# Design review: a minibinder against FliS

## The starting design

The target is FliS, a flagellar secretion chaperone from Gammaproteobacteria.

Target sequence: MSYGVKAYKAVGVKDDLAVADPHRVIQLLMQGALENIAKAKGAIERKDFAVKSATISKAMAIVSALQNSLDMEAGGEISDNLWSLYDFMINHLILASRESSLDKLNDILGILLTIKSAWDQIPVADREKGYQLQAQKQQQLAVGT

Starting binder: MKKLKSPEEAKAMLASFLKVFQESLKALEEAPDDDDKTIEEIVAETKAAAKAGTIPKSKAAIIMLFFFMFLGPAGYDFLSNVLRSR

Modelled complex:
């Protein structure tokens, strides 16, 4: 995989040739989950329960994907905490859908916004080093597996 | 990994996450250059710190802690595919 900040544009991830960097991929997924939860709140207020169910299902799929992407071996306490938070959010989304609960959706928004804000704080220079280390680790695993 | 049963428990876990994350960012600013370390040494340092519940000392190990915690070895391709399908 080739990494380059300039290859990433507002086009998103629909263009395989303009591969989003690893940090940007997570930003976009977290933003997508936030947008779907916001849509679900509006759908509940309008009593549009089909849209509520569809948008909550999309948010759950995104959070589950973020949860399944964690490196539990290398990540220590942060990965453990994130796993538990994502797990809570998924179960809380189920309850929010079943109860049509704006309060539960607000709980989930607060948690996800906080996690995304932390992710956004990683300095750009350190993001580039992270890509290099990831490539070196992948090369090492392929050689020594 | 703790099963969180209430918004209050989730808020407490979130605060714990933020504390570790912010301490790691501060340590990153102060971390020495580790250009003479192998990838094996960096991985070992990160895993040892994670097991001990501490923050790694070298810059590369702290960066590894950030990135590979959120995004495991196969996770980038997996998440890229999920994002594309949305």
């Amino acid at each position: 995989m080739s990494y380059g900040v300039k290859a990433y544009k507002a086009v998103g991830v629909k263009d395989d040739l303009a591969v989003a960097d690893p940090h940007r991929v997570i930003q976009l997924l977290m933003q997508g989950a936030l947008e779907n939860i916001a849509k679900a709140k509006g759908a509940i207020e309008r009593k549009d329960f089909a849209v509520k169910s569809a948008t909550i299902s999309k948010a759950m799929a995104i959070v589950s994907a973020l949860q399944n992407s964690l490196d539990m071996e290398a990540g220590g306490e942060i990965s453990d905490n994130l796993w538990s938070l994502y797990d809570f959010m998924i179960n809380h989304l189920i309850l929010a859908s079943r109860e049509s609960s704006l309060d539960k959706l607000n709980d989930i928004l607060g948690i996800l916004l906080t996690i995304k804000s932390a992710w956004d704080q990683i300095p750009v220079a350190d993001r580039e080093k992270g890509y290099q280390l990831q490539a070196q680790k992948q090369q090492q695993l392929a050689v020594g597996t | 990994m703790k099963k969180l049963k209430s918004p209050e428990e989730a808020k407490a876990m979130l605060a714990s996450f933020l504390k570790v994350f912010q301490e790691s960012l501060k340590a990153l600013e102060e971390a020495p250059d580790d250009d003479d370390k192998t990838i094996e040494e960096i991985v070992a340092e990160t895993k040892a710190a994670a097991k001990a519940g501490t923050i790694p000392k070298s810059k590369a190990a702290i960066i590894m802690l950030f990135f590979f915690m959120f995004l495991g070895p196969a996770g980038y391709d997996f998440l890229s595919n999920v994002l594309r399908s949305r």

The binder has 86 residues and four helices. Helix 1 lies along FliS Leu85, Phe88 and Thr114, and helix 2 meets FliS Gln136 and Lys137. Helix 3 reaches hydrophobic target residues including Leu82 and Trp119, while helix 4 covers FliS Val25 and Leu29.

All structures and effects on binding described here come from computation, not experiment.

## Contacts around the four helices

The first candidate combines I42M, D77N and L83P. Binder Ile42 grazes FliS Leu133, Asp77 has no stable partner, and Leu83 rests against FliS Val13, Val25 and Leu28. Predicted affinity is essentially unchanged, so the start remains the working design. Pro83 loses those contacts, suggesting that this end of helix 4 contributes little.

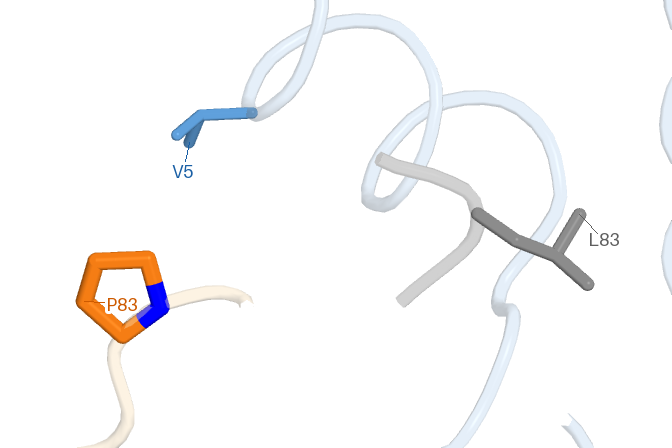
L83P near FliS Val5, with the old binder overlaid on the new pose, the old side chain gray, the new orange and the target blue. In every panel, a dashed line is a polar contact in that particular model; the text follows the consensus of the predictions, so the two can differ.

Next come I39V, T46A and L65Y, where the old residues touch FliS Gln136 and Lys137, Ala74 (lightly), and Ile78, respectively. The candidate scores level with the working design. Val39 keeps FliS Gln136 and Tyr65 keeps FliS Ile78, which may preserve enough packing.

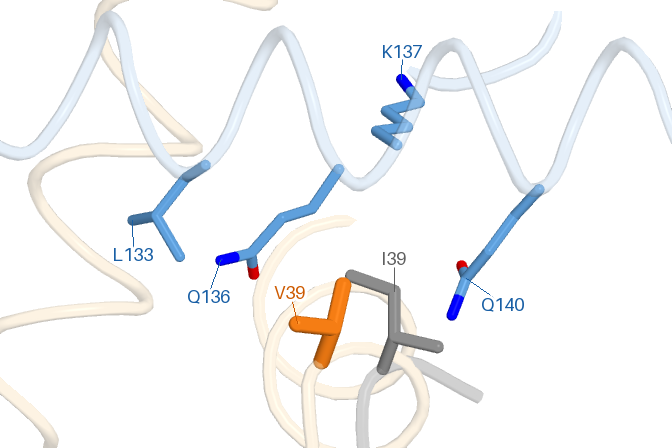
I39V beside FliS Leu133, Gln136, Lys137 and Gln140.

L14S, E40H and F70M replace a leucine against FliS Leu85, Ile111 and Thr114, a glutamate hydrogen-bonded to FliS Gln140, and a phenylalanine among FliS Met30, Leu82, Ile115 and Trp119. The modelled interface holds steady. The hydrogen bond goes, but Met70 reaches FliS Ile26, Leu82 and Trp119, plausibly a flexible stand-in for the ring.

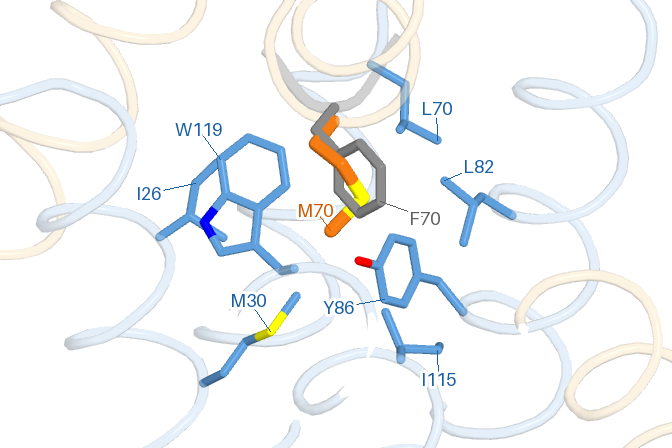
F70M among FliS Ile26, Met30, Leu82, Ile115 and Trp119.

K3N, K47R and R84K alter a salt bridge to FliS Asp87 and glancing contacts with FliS Glu73 and Asp16. The set is computed to be neutral. Asn3 loses the bridge, perhaps cheaply because water competes for such charges.

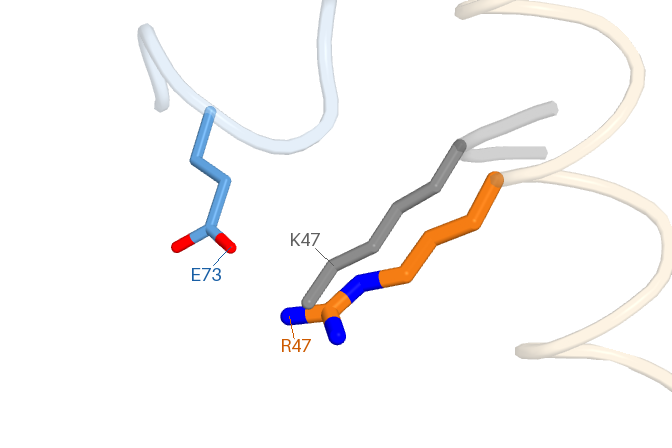
K47R beside FliS Glu73.

A10G and D77E change an alanine against FliS Phe88 and an unpartnered aspartate. Predicted affinity stays about the same. Gly10 only brushes FliS Leu85 and Glu77 remains free, so the alanine's methyl contact seems minor.

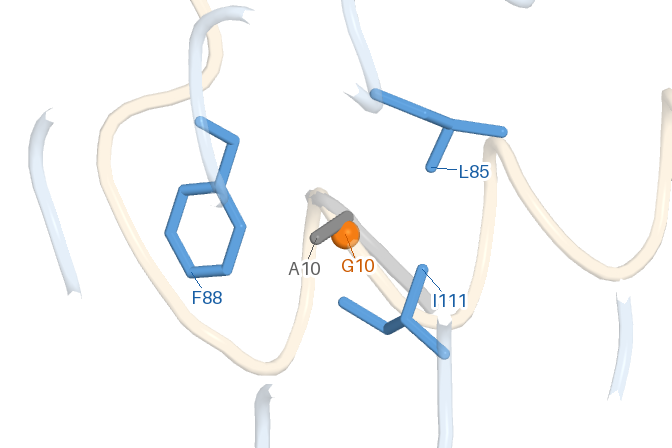
A10G near FliS Leu85, Phe88 and Ile111.

Q22R replaces a glutamine hydrogen-bonded to FliS Gln121. It scores alongside the working design. Arg22 finds no lasting partner, implying that this bond is dispensable.

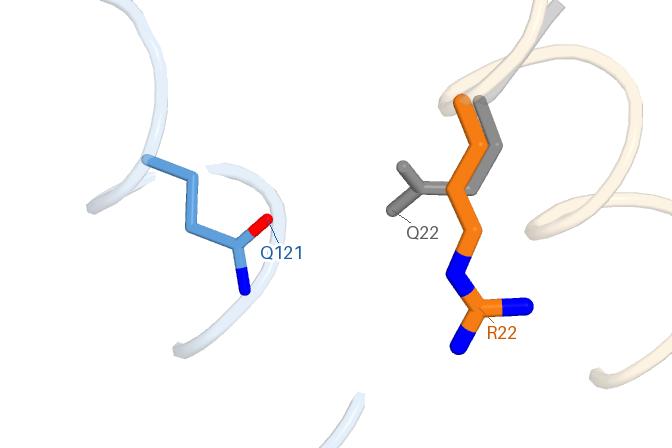
Q22R beside FliS Gln121.

V20L and L71I involve a valine against FliS Ile78 and a leucine against FliS Pro22 and Ile26. The modelled interface neither improves nor deteriorates. Of those partners only Pro22 is lost, and the similar hydrophobic side chains probably do similar work.

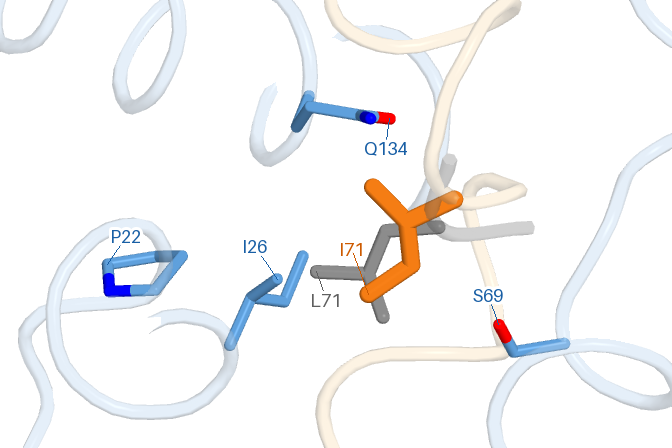
L71I near FliS Pro22, Ile26, Ser69 and Gln134.

L14Q and L28R put polar groups where leucines meet FliS Leu85, Ile111 and Thr114, and FliS Asp126. The pair is computed to be neutral. Gln14 adds a hydrogen bond to FliS Thr114 and Arg28 a salt bridge to FliS Asp126, gains that may only repay the cost of shedding water.

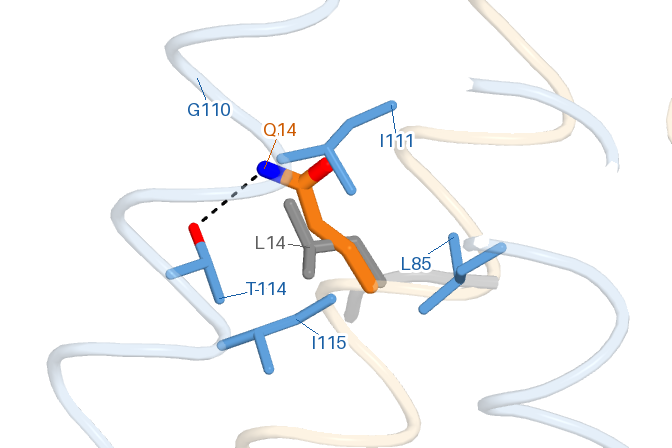
L14Q among FliS Leu85, Ile111 and Thr114.

## Helices 2 and 3

I63P replaces an isoleucine spanning FliS Asp126, Lys129 and Leu133. Predicted affinity hardly moves. Pro63 retains only FliS Asp126, and since proline also tends to disrupt helices, the contacts do not explain this tolerance.

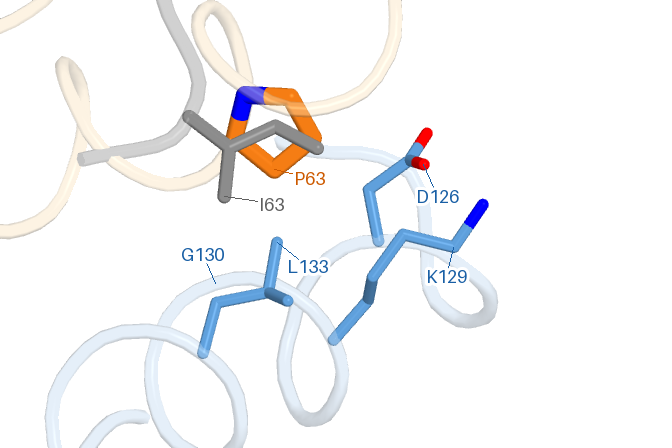
I63P near FliS Asp126, Lys129 and Leu133.

I39F and A60S change an isoleucine against FliS Gln136 and Lys137 and an alanine against FliS Leu133. The candidate scores far above the start and becomes the working design. Phe39 adds FliS Leu133, which binder Ile42 now also engages, while Ser60 only skims FliS Lys129 and Leu133. Better packing here may be responsible, but neither substitution is tested alone.

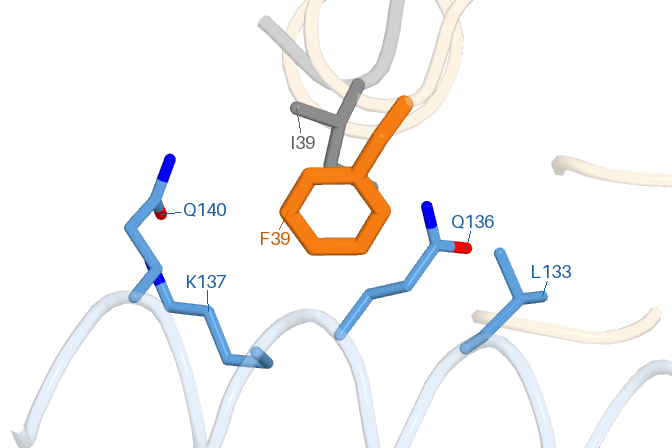
I39F beside FliS Leu133, Gln136, Lys137 and Gln140.

M69S shortens a side chain lying against FliS Ile78. The modelled interface improves, and the substitution is carried forward. Binder Ser69 sits against FliS Gly75, Ile78 and Ser79, and binder Ser16 gains a hydrogen bond to FliS Asn81. The smaller residue probably lets the surfaces settle together.

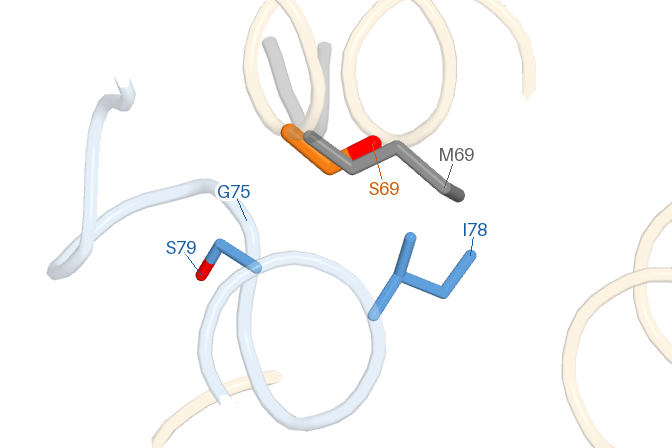
M69S beside FliS Gly75, Ile78 and Ser79.

F39I, V43E and L71I come together. Binder Phe39 touches FliS Leu133, Gln136 and Lys137, Val43 has no regular partner, and Leu71 meets FliS Pro22 and Ile26. Predicted affinity is higher, and all three enter the working design. Both isoleucines keep those contacts, so position 39 apparently needs no ring. Glu43 forms a salt bridge with FliS Lys137, a plausible source of the gain, though its effect is not isolated.

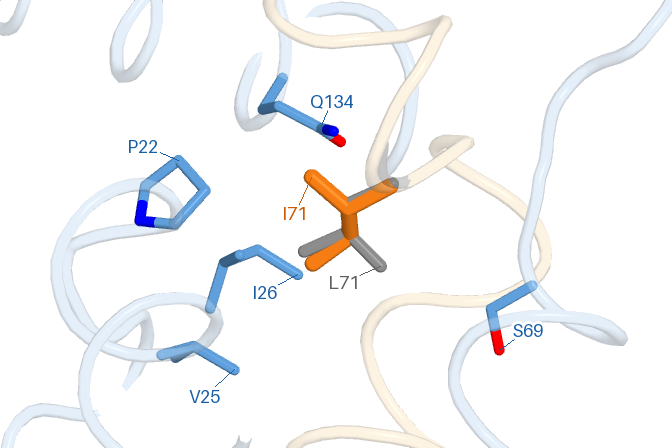
L71I among FliS Pro22, Val25, Ile26 and Gln134.

## The central loop and hydrophobic contacts

S6A, E40L and G72Q affect a faint contact with FliS Phe88, a hydrogen bond to FliS Gln140 and a backbone hydrogen bond with FliS Ser69. The candidate scores about even with the working design, which stays. Gln72 keeps the backbone bond and adds a hydrogen bond to the backbone of FliS Leu70, possibly offsetting the one Leu40 loses.

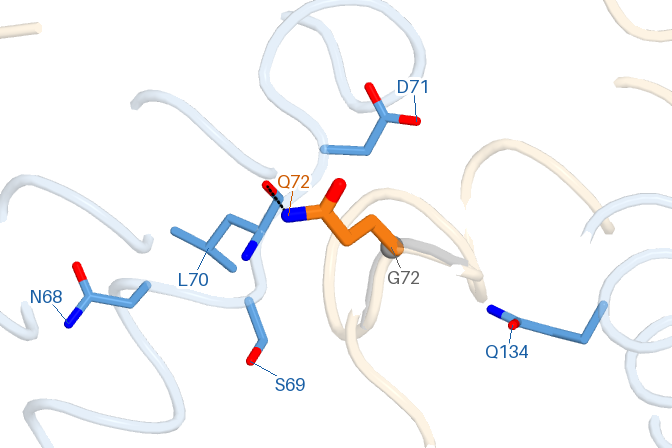
G72Q beside FliS Ser69, Leu70 and Asp71.

K59L, F70I and G72A change a lysine paired with FliS Asp126, the ring among FliS Met30, Leu82, Ile115 and Trp119, and the glycine bonded to FliS Ser69. The modelled interface deteriorates. Ala72 preserves its backbone bond, but the salt bridge disappears and Ile70 gives up FliS Met30 and Ile115 for Ile26. Met70 made the same trade in a neutral candidate, so the lost charge or isoleucine's branched shape may matter more.

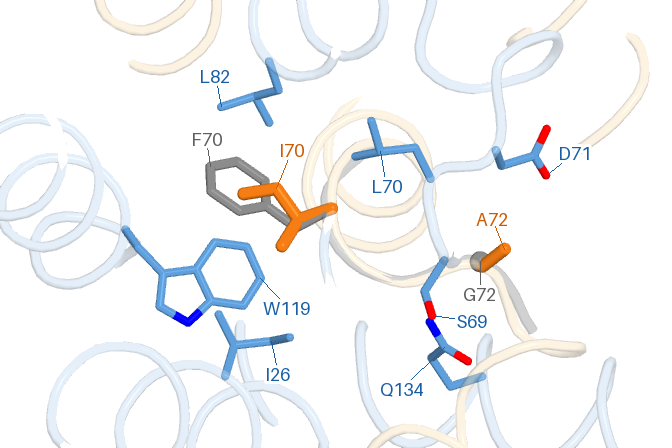
F70I and G72A near FliS Ile26, Ser69, Asp71, Leu82 and Trp119.

L14Y enlarges the leucine facing FliS Leu85, Ile111 and Thr114. Predicted affinity is about unchanged. Tyr14 keeps all three partners, and with serine and glutamine also tolerated in combinations, the position appears permissive.

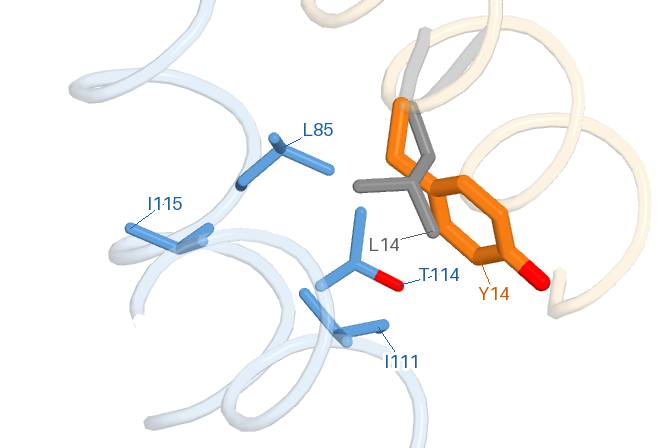
L14Y among FliS Leu85, Ile111, Thr114 and Ile115.

The next candidate carries F67Y, S69L and P73A. Binder Phe67 contacts FliS Pro22, His23, Trp119, Arg127 and Gly130; the serine meets FliS Gly75, Ile78 and Ser79; and the proline touches FliS Lys137 and Leu141. The set is computed to be strongly unfavorable. Tyr67 bonds to the backbone of FliS Arg127 but loses Trp119, Leu69 trades FliS Gly75 for Leu82, and Ala73 loses FliS Leu141. Burying a hydroxyl and restoring bulk at binder position 69 could both contribute.

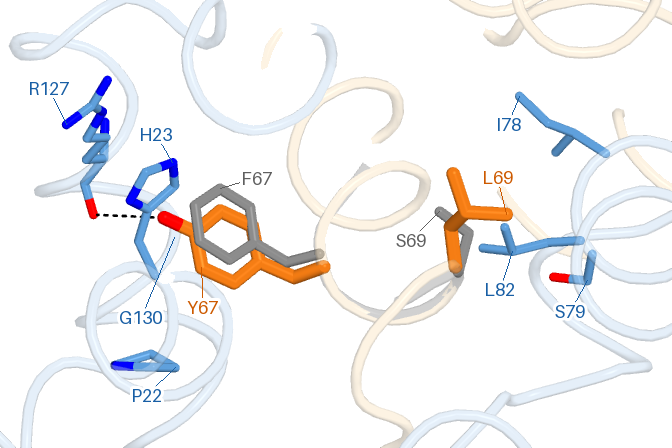
F67Y and S69L near FliS Pro22, His23, Ile78, Ser79 and Arg127.

F21W and F68I replace one ring against FliS Ala118 and Ile122 and another spanning FliS Asp71, Ala74, Leu133, Gln134 and Lys137. Predicted affinity is lower. Trp21 gains contacts, but Ile68 keeps only FliS Ala74 and loses the backbone hydrogen bond with FliS Asp71. Those losses are the likelier cause, although crowding by tryptophan cannot be excluded.

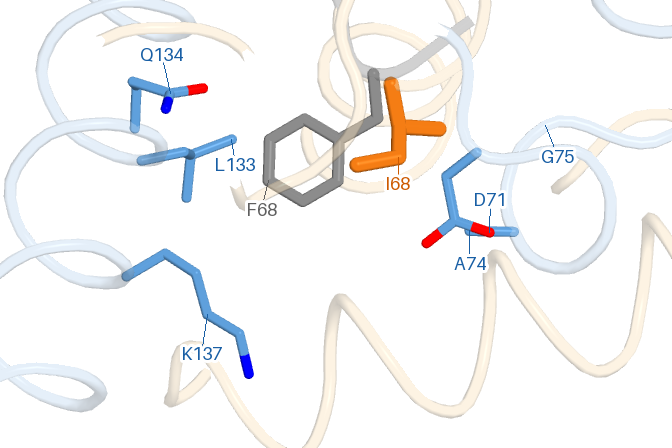
F68I among FliS Asp71, Ala74, Leu133, Gln134 and Lys137.

## The interface as a whole

The best design overall carries V43E, A60S, M69S and L71I. It scores far above the start, and its interface is predicted with confidence.

Final binder: MKKLKSPEEAKAMLASFLKVFQESLKALEEAPDDDDKTIEEIEAETKAAAKAGTIPKSKSAIIMLFFFSFIGPAGYDFLSNVLRSR

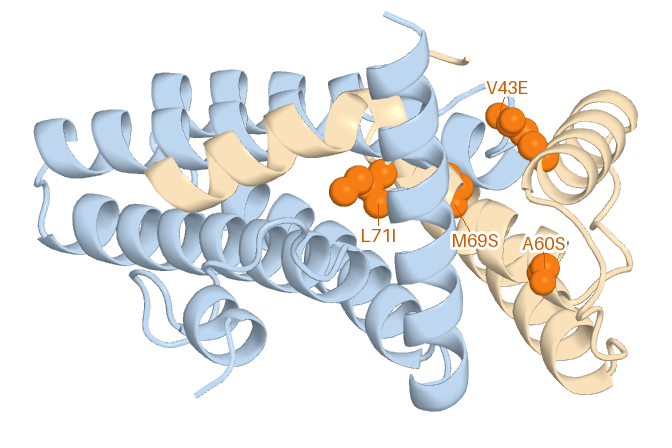
The final complex, with FliS pale blue, the binder pale orange and side chains that differ from the start as orange spheres.

The predictions favor an interface centered on binder helix 3: Phe67 against FliS Pro22 and Trp119, Phe68 bridging FliS Asp71 and the Leu133 region, and Phe70, or possibly methionine, against FliS Leu82 and Trp119. Binder position 69 does best with a small side chain, serine, the one preference supported by a single substitution. The predictions also favor isoleucine or phenylalanine at binder position 39 together with Ser60, and complementary charges, with Glu43 facing FliS Lys137 and Lys59 facing FliS Asp126.

They argue against bulk at binder position 69 and, on evidence from combined substitutions only, against tyrosine at 67, isoleucine at 68 or 70, and removal of Lys59 or Pro73. Binder positions 14, 22, 63 and 83 tolerate the changes tried, and an extra hydrogen bond does not by itself ensure higher predicted affinity.